User: My target is a bacterial ABM domain-containing protein: MIDALIDEPVTLINAFTVPVDEAERFLHRWKDNARIMARQPGFLQARMYRSLVDDVELRFINVAEWESGKALDAARANPEFRASALRIVDDPDLHVTPRPVVYQVALEVQPGDLL

The starting nanobody is: QVQLQESGGGLVQAGGSLRLSCTTSGFISMFQTISWFRQAPGEEREFVGAILIHGTGTDYADSVKGRFTISRDNAKNTFYLQMNSLKTEDTAVYYCAASFLLSSTKPENYVYWGQGTQVTVSS

Backbone model:
Amino acid sequence: MIDALIDEPVTLINAFTVPVDEAERFLHRWKDNARIMARQPGFLQARMYRSLVDDVELRFINVAEWESGKALDAARANPEFRASALRIVDDPDLHVTPRPVVYQVALEVQPGDLL
Amino acid sequence: QVQLQESGGGLVQAGGSLRLSCTTSGFISMFQTISWFRQAPGEEREFVGAILIHGTGTDYADSVKGRFTISRDNAKNTFYLQMNSLKTEDTAVYYCAASFLLSSTKPENYVYWGQGTQVTVSS
């Protein structure tokens, strides 16, 4: 259930559909949001992945690691984050569809592991 | 650019059932959670339950667990609150709301709100 994610480390994977001609505007807006997140307690790291090809549905995927679901929710309750996220939603020149889903690590493999 | 609209409220006898709808429009996919809240006259808004927008996870207030169920129909951009075994204390205006948070029962963490729909449970 939702409550089971609160105290455990989580990974937020936010997949985006982004029109080809909006990619740079989207990244510019996202950087502002990312700067806010990077200062929040419990933020560990994030990487925004860009597809090597333009004709895929999910052109950008952001993978963010957090110490806990509580830390992630506290960060998303931050007023600066909310304002930044709404600027993306309310920008008439952006037609981005985000799909944020929260995960936990189910399997981790290192070089040489004997699984 | 996000709009939420509740419907389905009305008068029902105690023990009865009612299904509320929350129809969404605009860019709802950026949010994590749709929740139902309710407010009786003179009271603060009270959390009823929540559903993940990008998944099937749900959570409920203790006072409604086992009686209320949240579901959705993606083809209609609609979330539902099925209320069974209704009690007079369930009488309230019911709201749906959207949040960026994975889990929160606090109204201040919800960004967009519907206008509300009245549910009245008579004895």

How does it sit?

Model: CDR3 lies against the target's helices, with binder Phe100 among target Arg76, Phe81, Arg82 and Ala85. CDR1 and CDR2 meet the target strand around Pro98 to Val101. Numbering is sequential along each chain. Every structure and binding effect here is computed, not measured.

User: Binder Phe31 grazes target Leu86 and Pro100, and binder Asn109 grazes Ala77 and Arg82. Does F31M/N109Y weaken the interaction?

Model: Yes, it is predicted to weaken. Tyr109 rests on target Ala77, but binder Phe27 and Phe100 each lose some packing, suggesting a shifted fit. The parent sequence, meaning the best so far, stays.

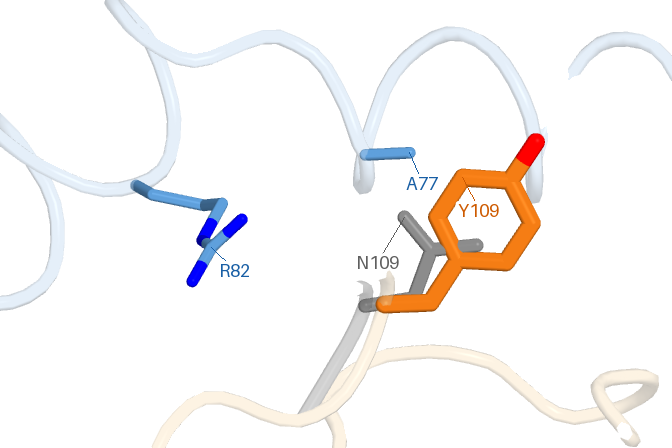
N109Y beside target Ala77 and Arg82, with the old side chain gray, the new orange and target residues blue. Throughout, dashed lines are the polar contacts of just the one model drawn; some don't hold up in repeat predictions, and the text doesn't count them.

User: Binder Met30 touches target Ala85, Val89 and Pro98, Ala50 grazes target Ile2, and Phe100 and Leu101 meet the helices. Is M30V/A50M/F100M/L101Y an improvement?

Model: No, a large predicted regression. The binder has no reliable placement, and no single substitution can be blamed.

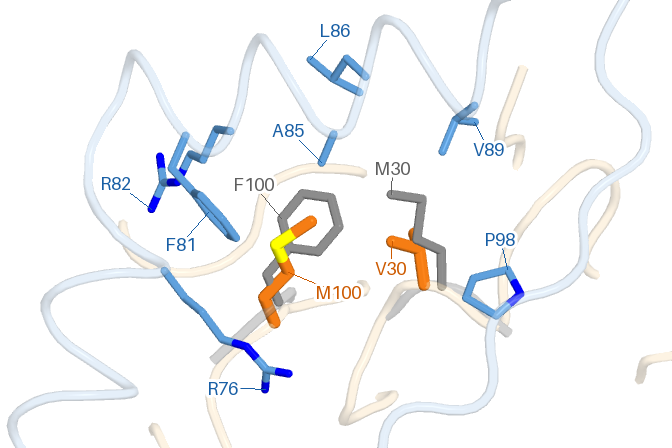
F100M and M30V near target Phe81, Ala85, Val89 and Pro98.

User: Binder His54 lies on target Arg99, Pro100 and Val101. If built, would H54Y beat the parent sequence?

Model: Most likely, yes, by prediction, so it carries forward. Tyr54 touches the same residues, and its larger ring may cover the strand better.

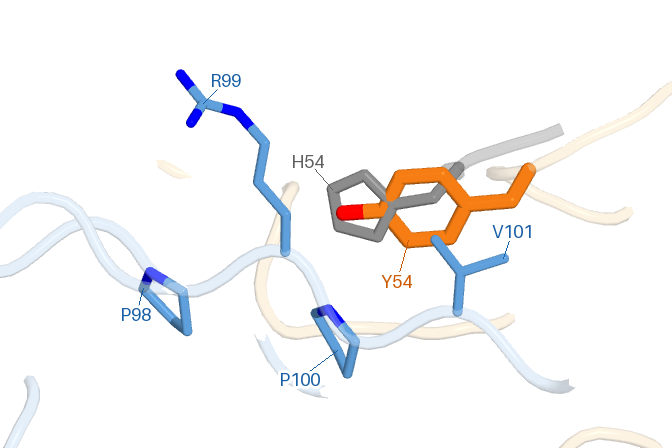
H54Y against target Arg99, Pro100 and Val101.

User: Binder Leu102 touches target Asp73 and Val102, while Asn109 skims target Ala77. Real talk, is L102K/N109W bad news?

Model: Yes, predicted binding suffers badly, with no dependable pose. A charge beside target Val102 could be costly, though the tryptophan may contribute.

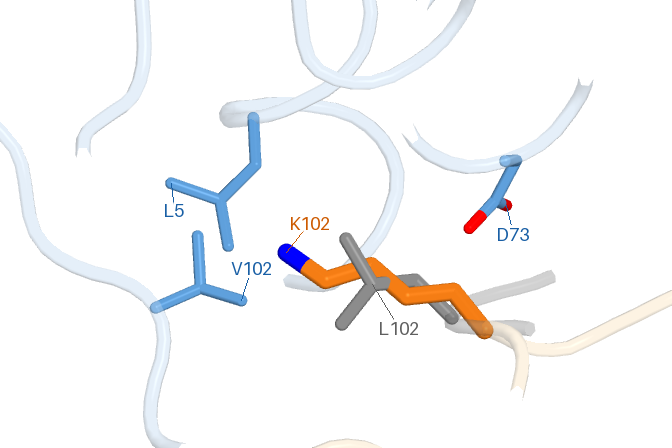
L102K overlaid on the parent's pose, near target Leu5, Asp73 and Val102.

User: Binder Leu101 touches target Asp73, Arg76 and Ala77, and Met30 sits by target Val89. Does M30L/L101W weaken the interaction?

Model: Yes, sharply in the prediction, leaving the placement uncertain. Tryptophan may be too bulky against that helix, but its effect isn't isolated.

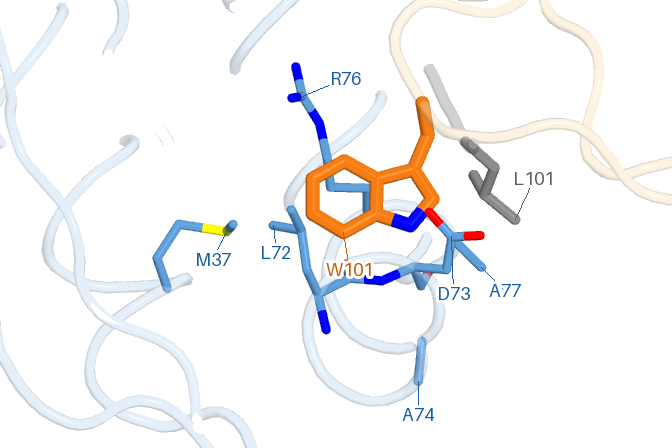
L101W overlaid on the parent's pose, near target Asp73, Arg76 and Ala77.

User: Does trimming that same leucine, L101A, improve binding?

Model: No, a predicted regression. Ala101 keeps only target Ala77, and binder Leu102 leaves target Val102, so lost packing is the likely cost.

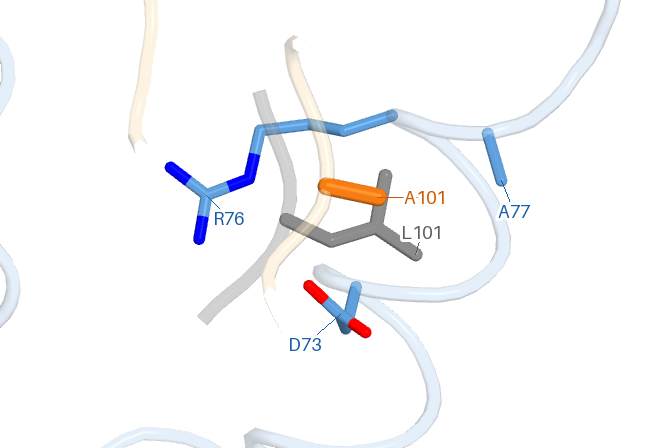
L101A beside target Asp73, Arg76 and Ala77.

User: Binder Ser29 hydrogen-bonds to target Pro98's backbone, and Leu102 meets target Asp73 and Val102. Would S29N/L102M beat the parent sequence?

Model: Probably not; they're modelled as even. Asn29 loses the bond while Met102 adds target Leu5 and Gly69, perhaps offsetting it. Neither is kept.

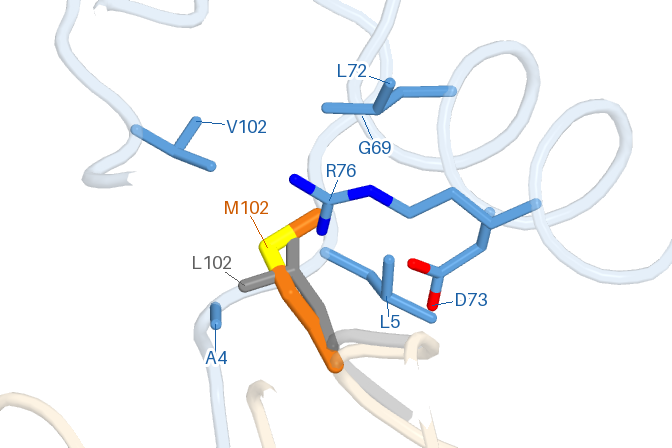
L102M among target Leu5, Gly69, Asp73 and Val102.

User: Binder Phe100 nestles among target Arg76, Phe81, Arg82 and Ala85. Is F100Y bad news?

Model: Yes, predicted binding suffers greatly. Tyr100 keeps those neighbours, but binder Val111 and Tyr112 come off target Leu86. The added hydroxyl may fit poorly and displace the loop.

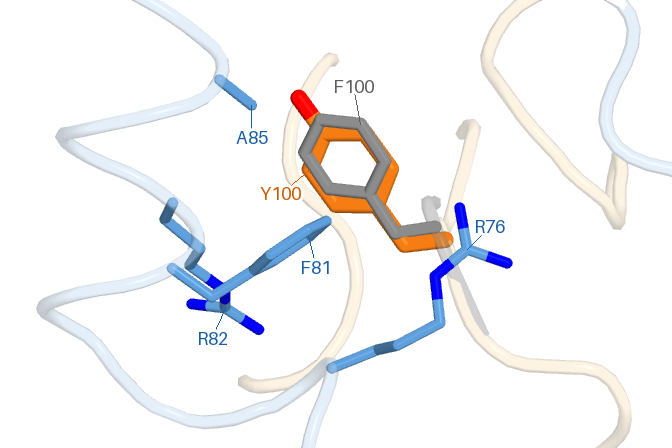
F100Y among target Arg76, Phe81, Arg82 and Ala85.

User: Binder Ser29 bonds to target Pro98, and Ser103's backbone to target Asp73. Does S29W/S103Y weaken the interaction?

Model: No, predicted binding is essentially unaffected, and the parent sequence stays. Trp29 only skims the strand, while Tyr103 keeps its backbone bond and reaches target Ile2, possibly compensating.

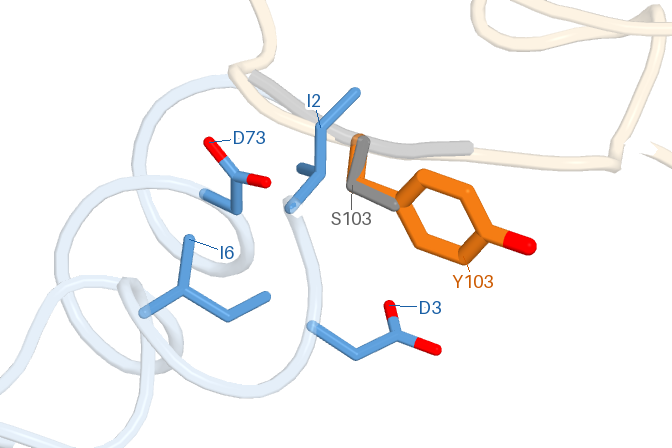
S103Y near target Ile2 and Asp73.

User: Binder Phe100 presses against target Arg82 and its neighbours, while Tyr110 just brushes that arginine. Is F100V/Y110D an improvement?

Model: No, a steep predicted regression, without a trustworthy pose. Valine may underfill the ring's site, though losing Tyr110 could also unsettle the loop.

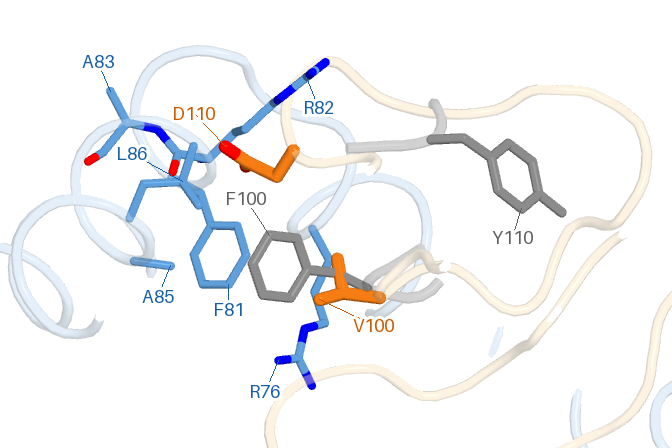
F100V/Y110D overlaid on the parent's pose, near target Phe81, Arg82 and Ala85.

User: Binder Tyr54 covers the strand, Phe100 the helices, and Val111 and Tyr112 target Leu86. Would Y54A/F100L/V111Y/Y112I beat the parent sequence?

Model: Probably not; it's predicted to fall far short. Ala54 only grazes target Val101, Leu100 keeps just target Arg76, and Ile112 loses steady contact. Tyr111 holds its place, so stripping the other rings plausibly explains the drop.

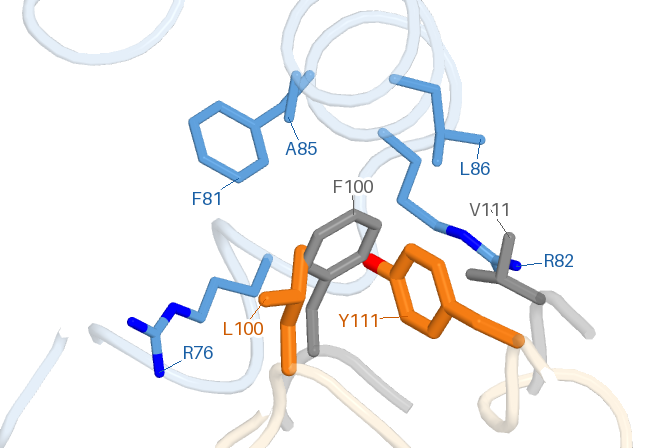
F100L and V111Y near target Arg76, Arg82 and Leu86.

User: Binder Met30 touches target Ala85, Val89 and Pro98, while the binder's Leu101, Leu102 and Asn109 lie around target Asp73 and Ala77. Is M30W/L101A/L102M/N109E bad news?

Model: No, good news: predicted binding rises, and all four carry forward. Trp30 spans target Phe16, Ile88, Val89, Val96 and Pro98. Met102 reaches target Ile2 and Ala4, and Ala101 and Glu109 touch target Ala77. Tryptophan filling a hydrophobic pocket is a plausible reason, especially as L101A alone hurt, but the credit can't be separated.

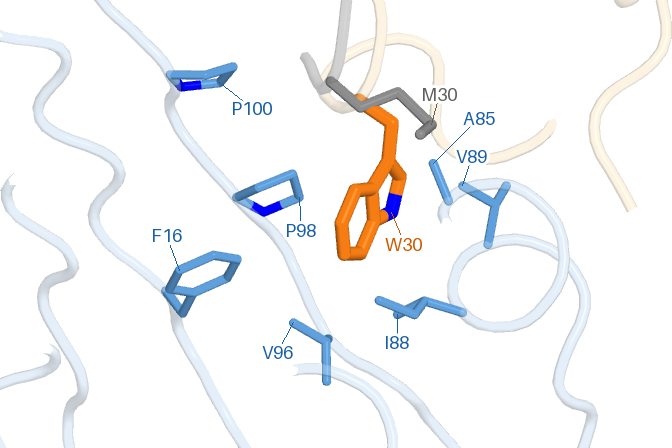
M30W among target Phe16, Ile88, Val89, Val96 and Pro98.

User: Binder Trp30 occupies that pocket, Ser29 and Tyr54 line the strand, and Gly57 brushes target Met1. Does S29N/W30F/Y54H/G57S weaken the interaction?

Model: Yes, the predicted loss is large. Phe30 misses target Phe16, His54 keeps only target Pro100, and binder Gln32 loses its bond to that proline's backbone. The smaller rings probably cover too little.

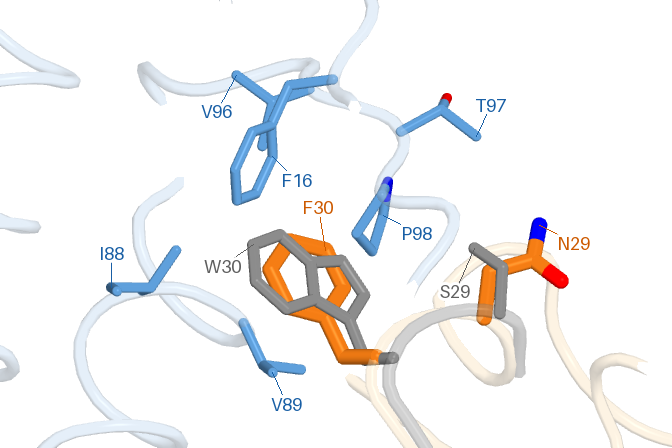
W30F and S29N near target Phe16, Val89 and Pro98.

User: Binder Ser103 touches target Leu5 and bonds to target Asp73 through both side chain and backbone. Is S103G an improvement?

Model: No; predicted binding is neither better nor worse, so serine stays. Gly103 retains the backbone bond, suggesting the side chain matters little.

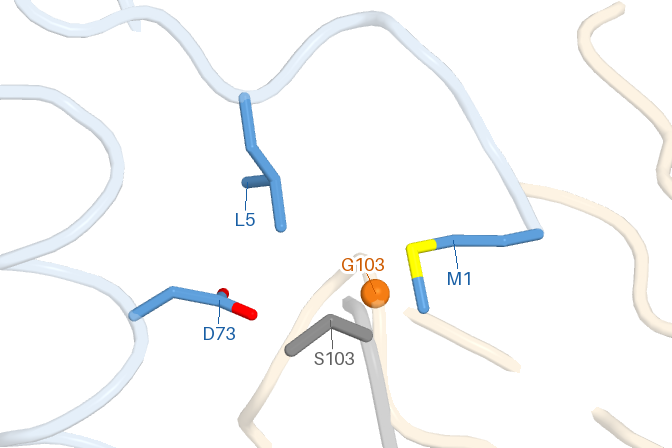
S103G near target Leu5 and Asp73.

User: Binder Phe27 skims the strand, Thr58 skims target Met1, Phe100 spans target Phe81 to Val89, and Glu109 touches target Ala77. Would F27M/T58V/F100Y/E109D beat the parent sequence?

Model: Probably not; it's expected to fall far short. Tyr100 gains target Arg76 but loses Leu86 and Val89, and the other new side chains make only glancing contact. The earlier F100Y round makes tyrosine the main suspect.

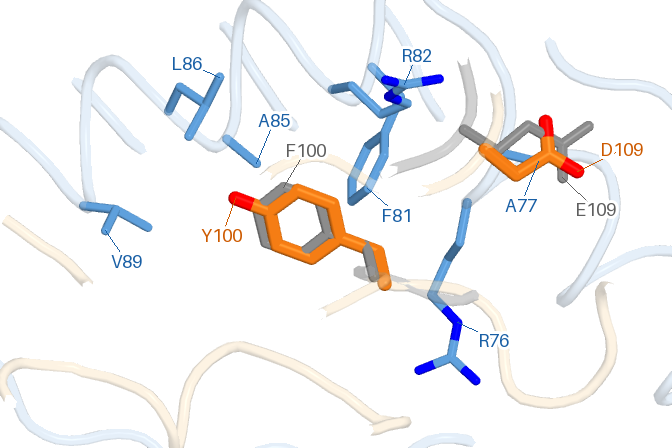
F100Y and E109D near target Arg76, Ala77, Arg82 and Leu86.

User: Binder Ser29 rests on target Pro98, and Val111 on target Arg82 and Leu86. Is S29L/V111D bad news?

Model: No, predicted binding rises, and both are kept. Those contacts persist, and Asp111 adds a salt bridge to target Arg82. Charge pairing likely helps, though leucine against proline may too.

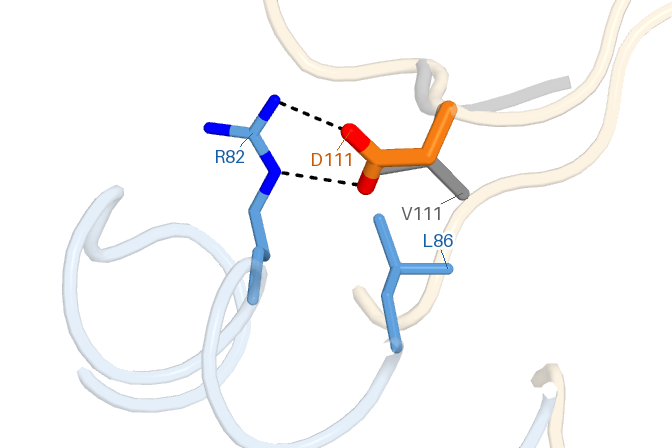
V111D beside target Arg82 and Leu86.

User: Binder Leu29 touches target Pro98, and Met102 touches target Ile2 and Ala4. Does L29F/M102D weaken the interaction?

Model: Yes, the modelled interaction weakens. Phe29 keeps its contact, but Asp102 trades its packing partners for target Met1, and binder Gln32 and Ser103 lose hydrogen bonds. A carboxylate may be unwelcome among nonpolar residues and near target Asp73.

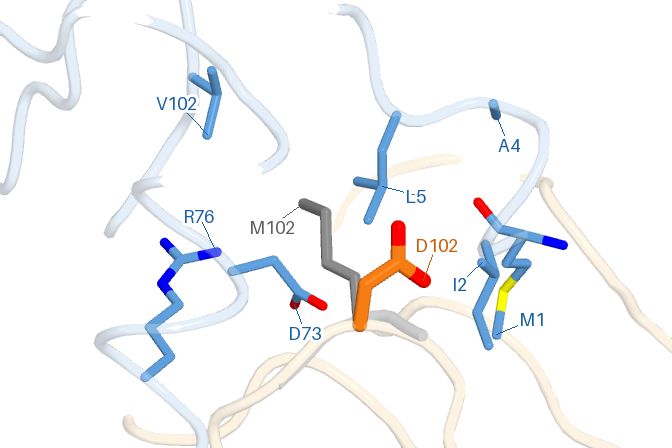
M102D near target Met1, Ile2, Ala4 and Asp73.

User: Which design is best overall?

Model: The one carrying S29L/M30W/H54Y/L101A/L102M/N109E/V111D, with a confidently modelled interface and far better predicted binding than the start: QVQLQESGGGLVQAGGSLRLSCTTSGFILWFQTISWFRQAPGEEREFVGAILIYGTGTDYADSVKGRFTISRDNAKNTFYLQMNSLKTEDTAVYYCAASFAMSSTKPEEYDYWGQGTQVTVSS

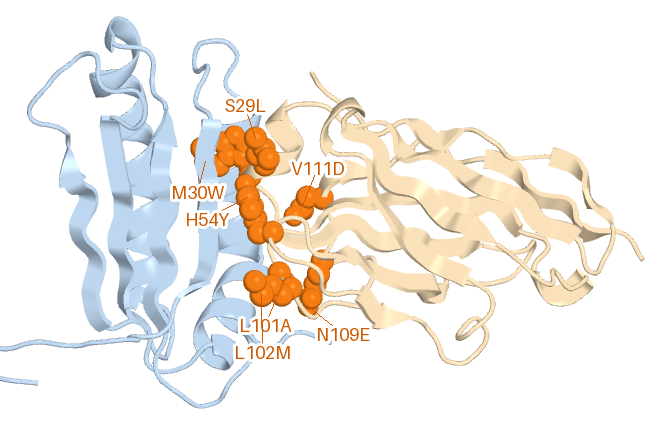
The final complex, with the target pale blue, the binder pale orange and substituted side chains as orange spheres.

User: What does this target want from a binder?

Model: The predictions favor three aromatic anchors on the binder: Phe100 against the helices, Tyr54 on the strand and Trp30 reaching target Phe16. They also favor Asp111 opposite target Arg82, a nonpolar residue at binder position 102, and hydrogen bonds from the CDR3 backbone to target Asp73. The side-chain preferences at 30, 102 and 111 are less certain, because they come from combined substitutions. Binder positions 29 and 103 look tolerant.

Avoid tyrosine at binder position 100; every other replacement tried there also belongs to a variant predicted to be far worse. Charges at 102, aromatics at 101 and smaller residues at 54 likewise accompany losses. Ala101 is in the best design, yet on its own it lowers predicted binding, so a substitution carried forward isn't necessarily a helpful one.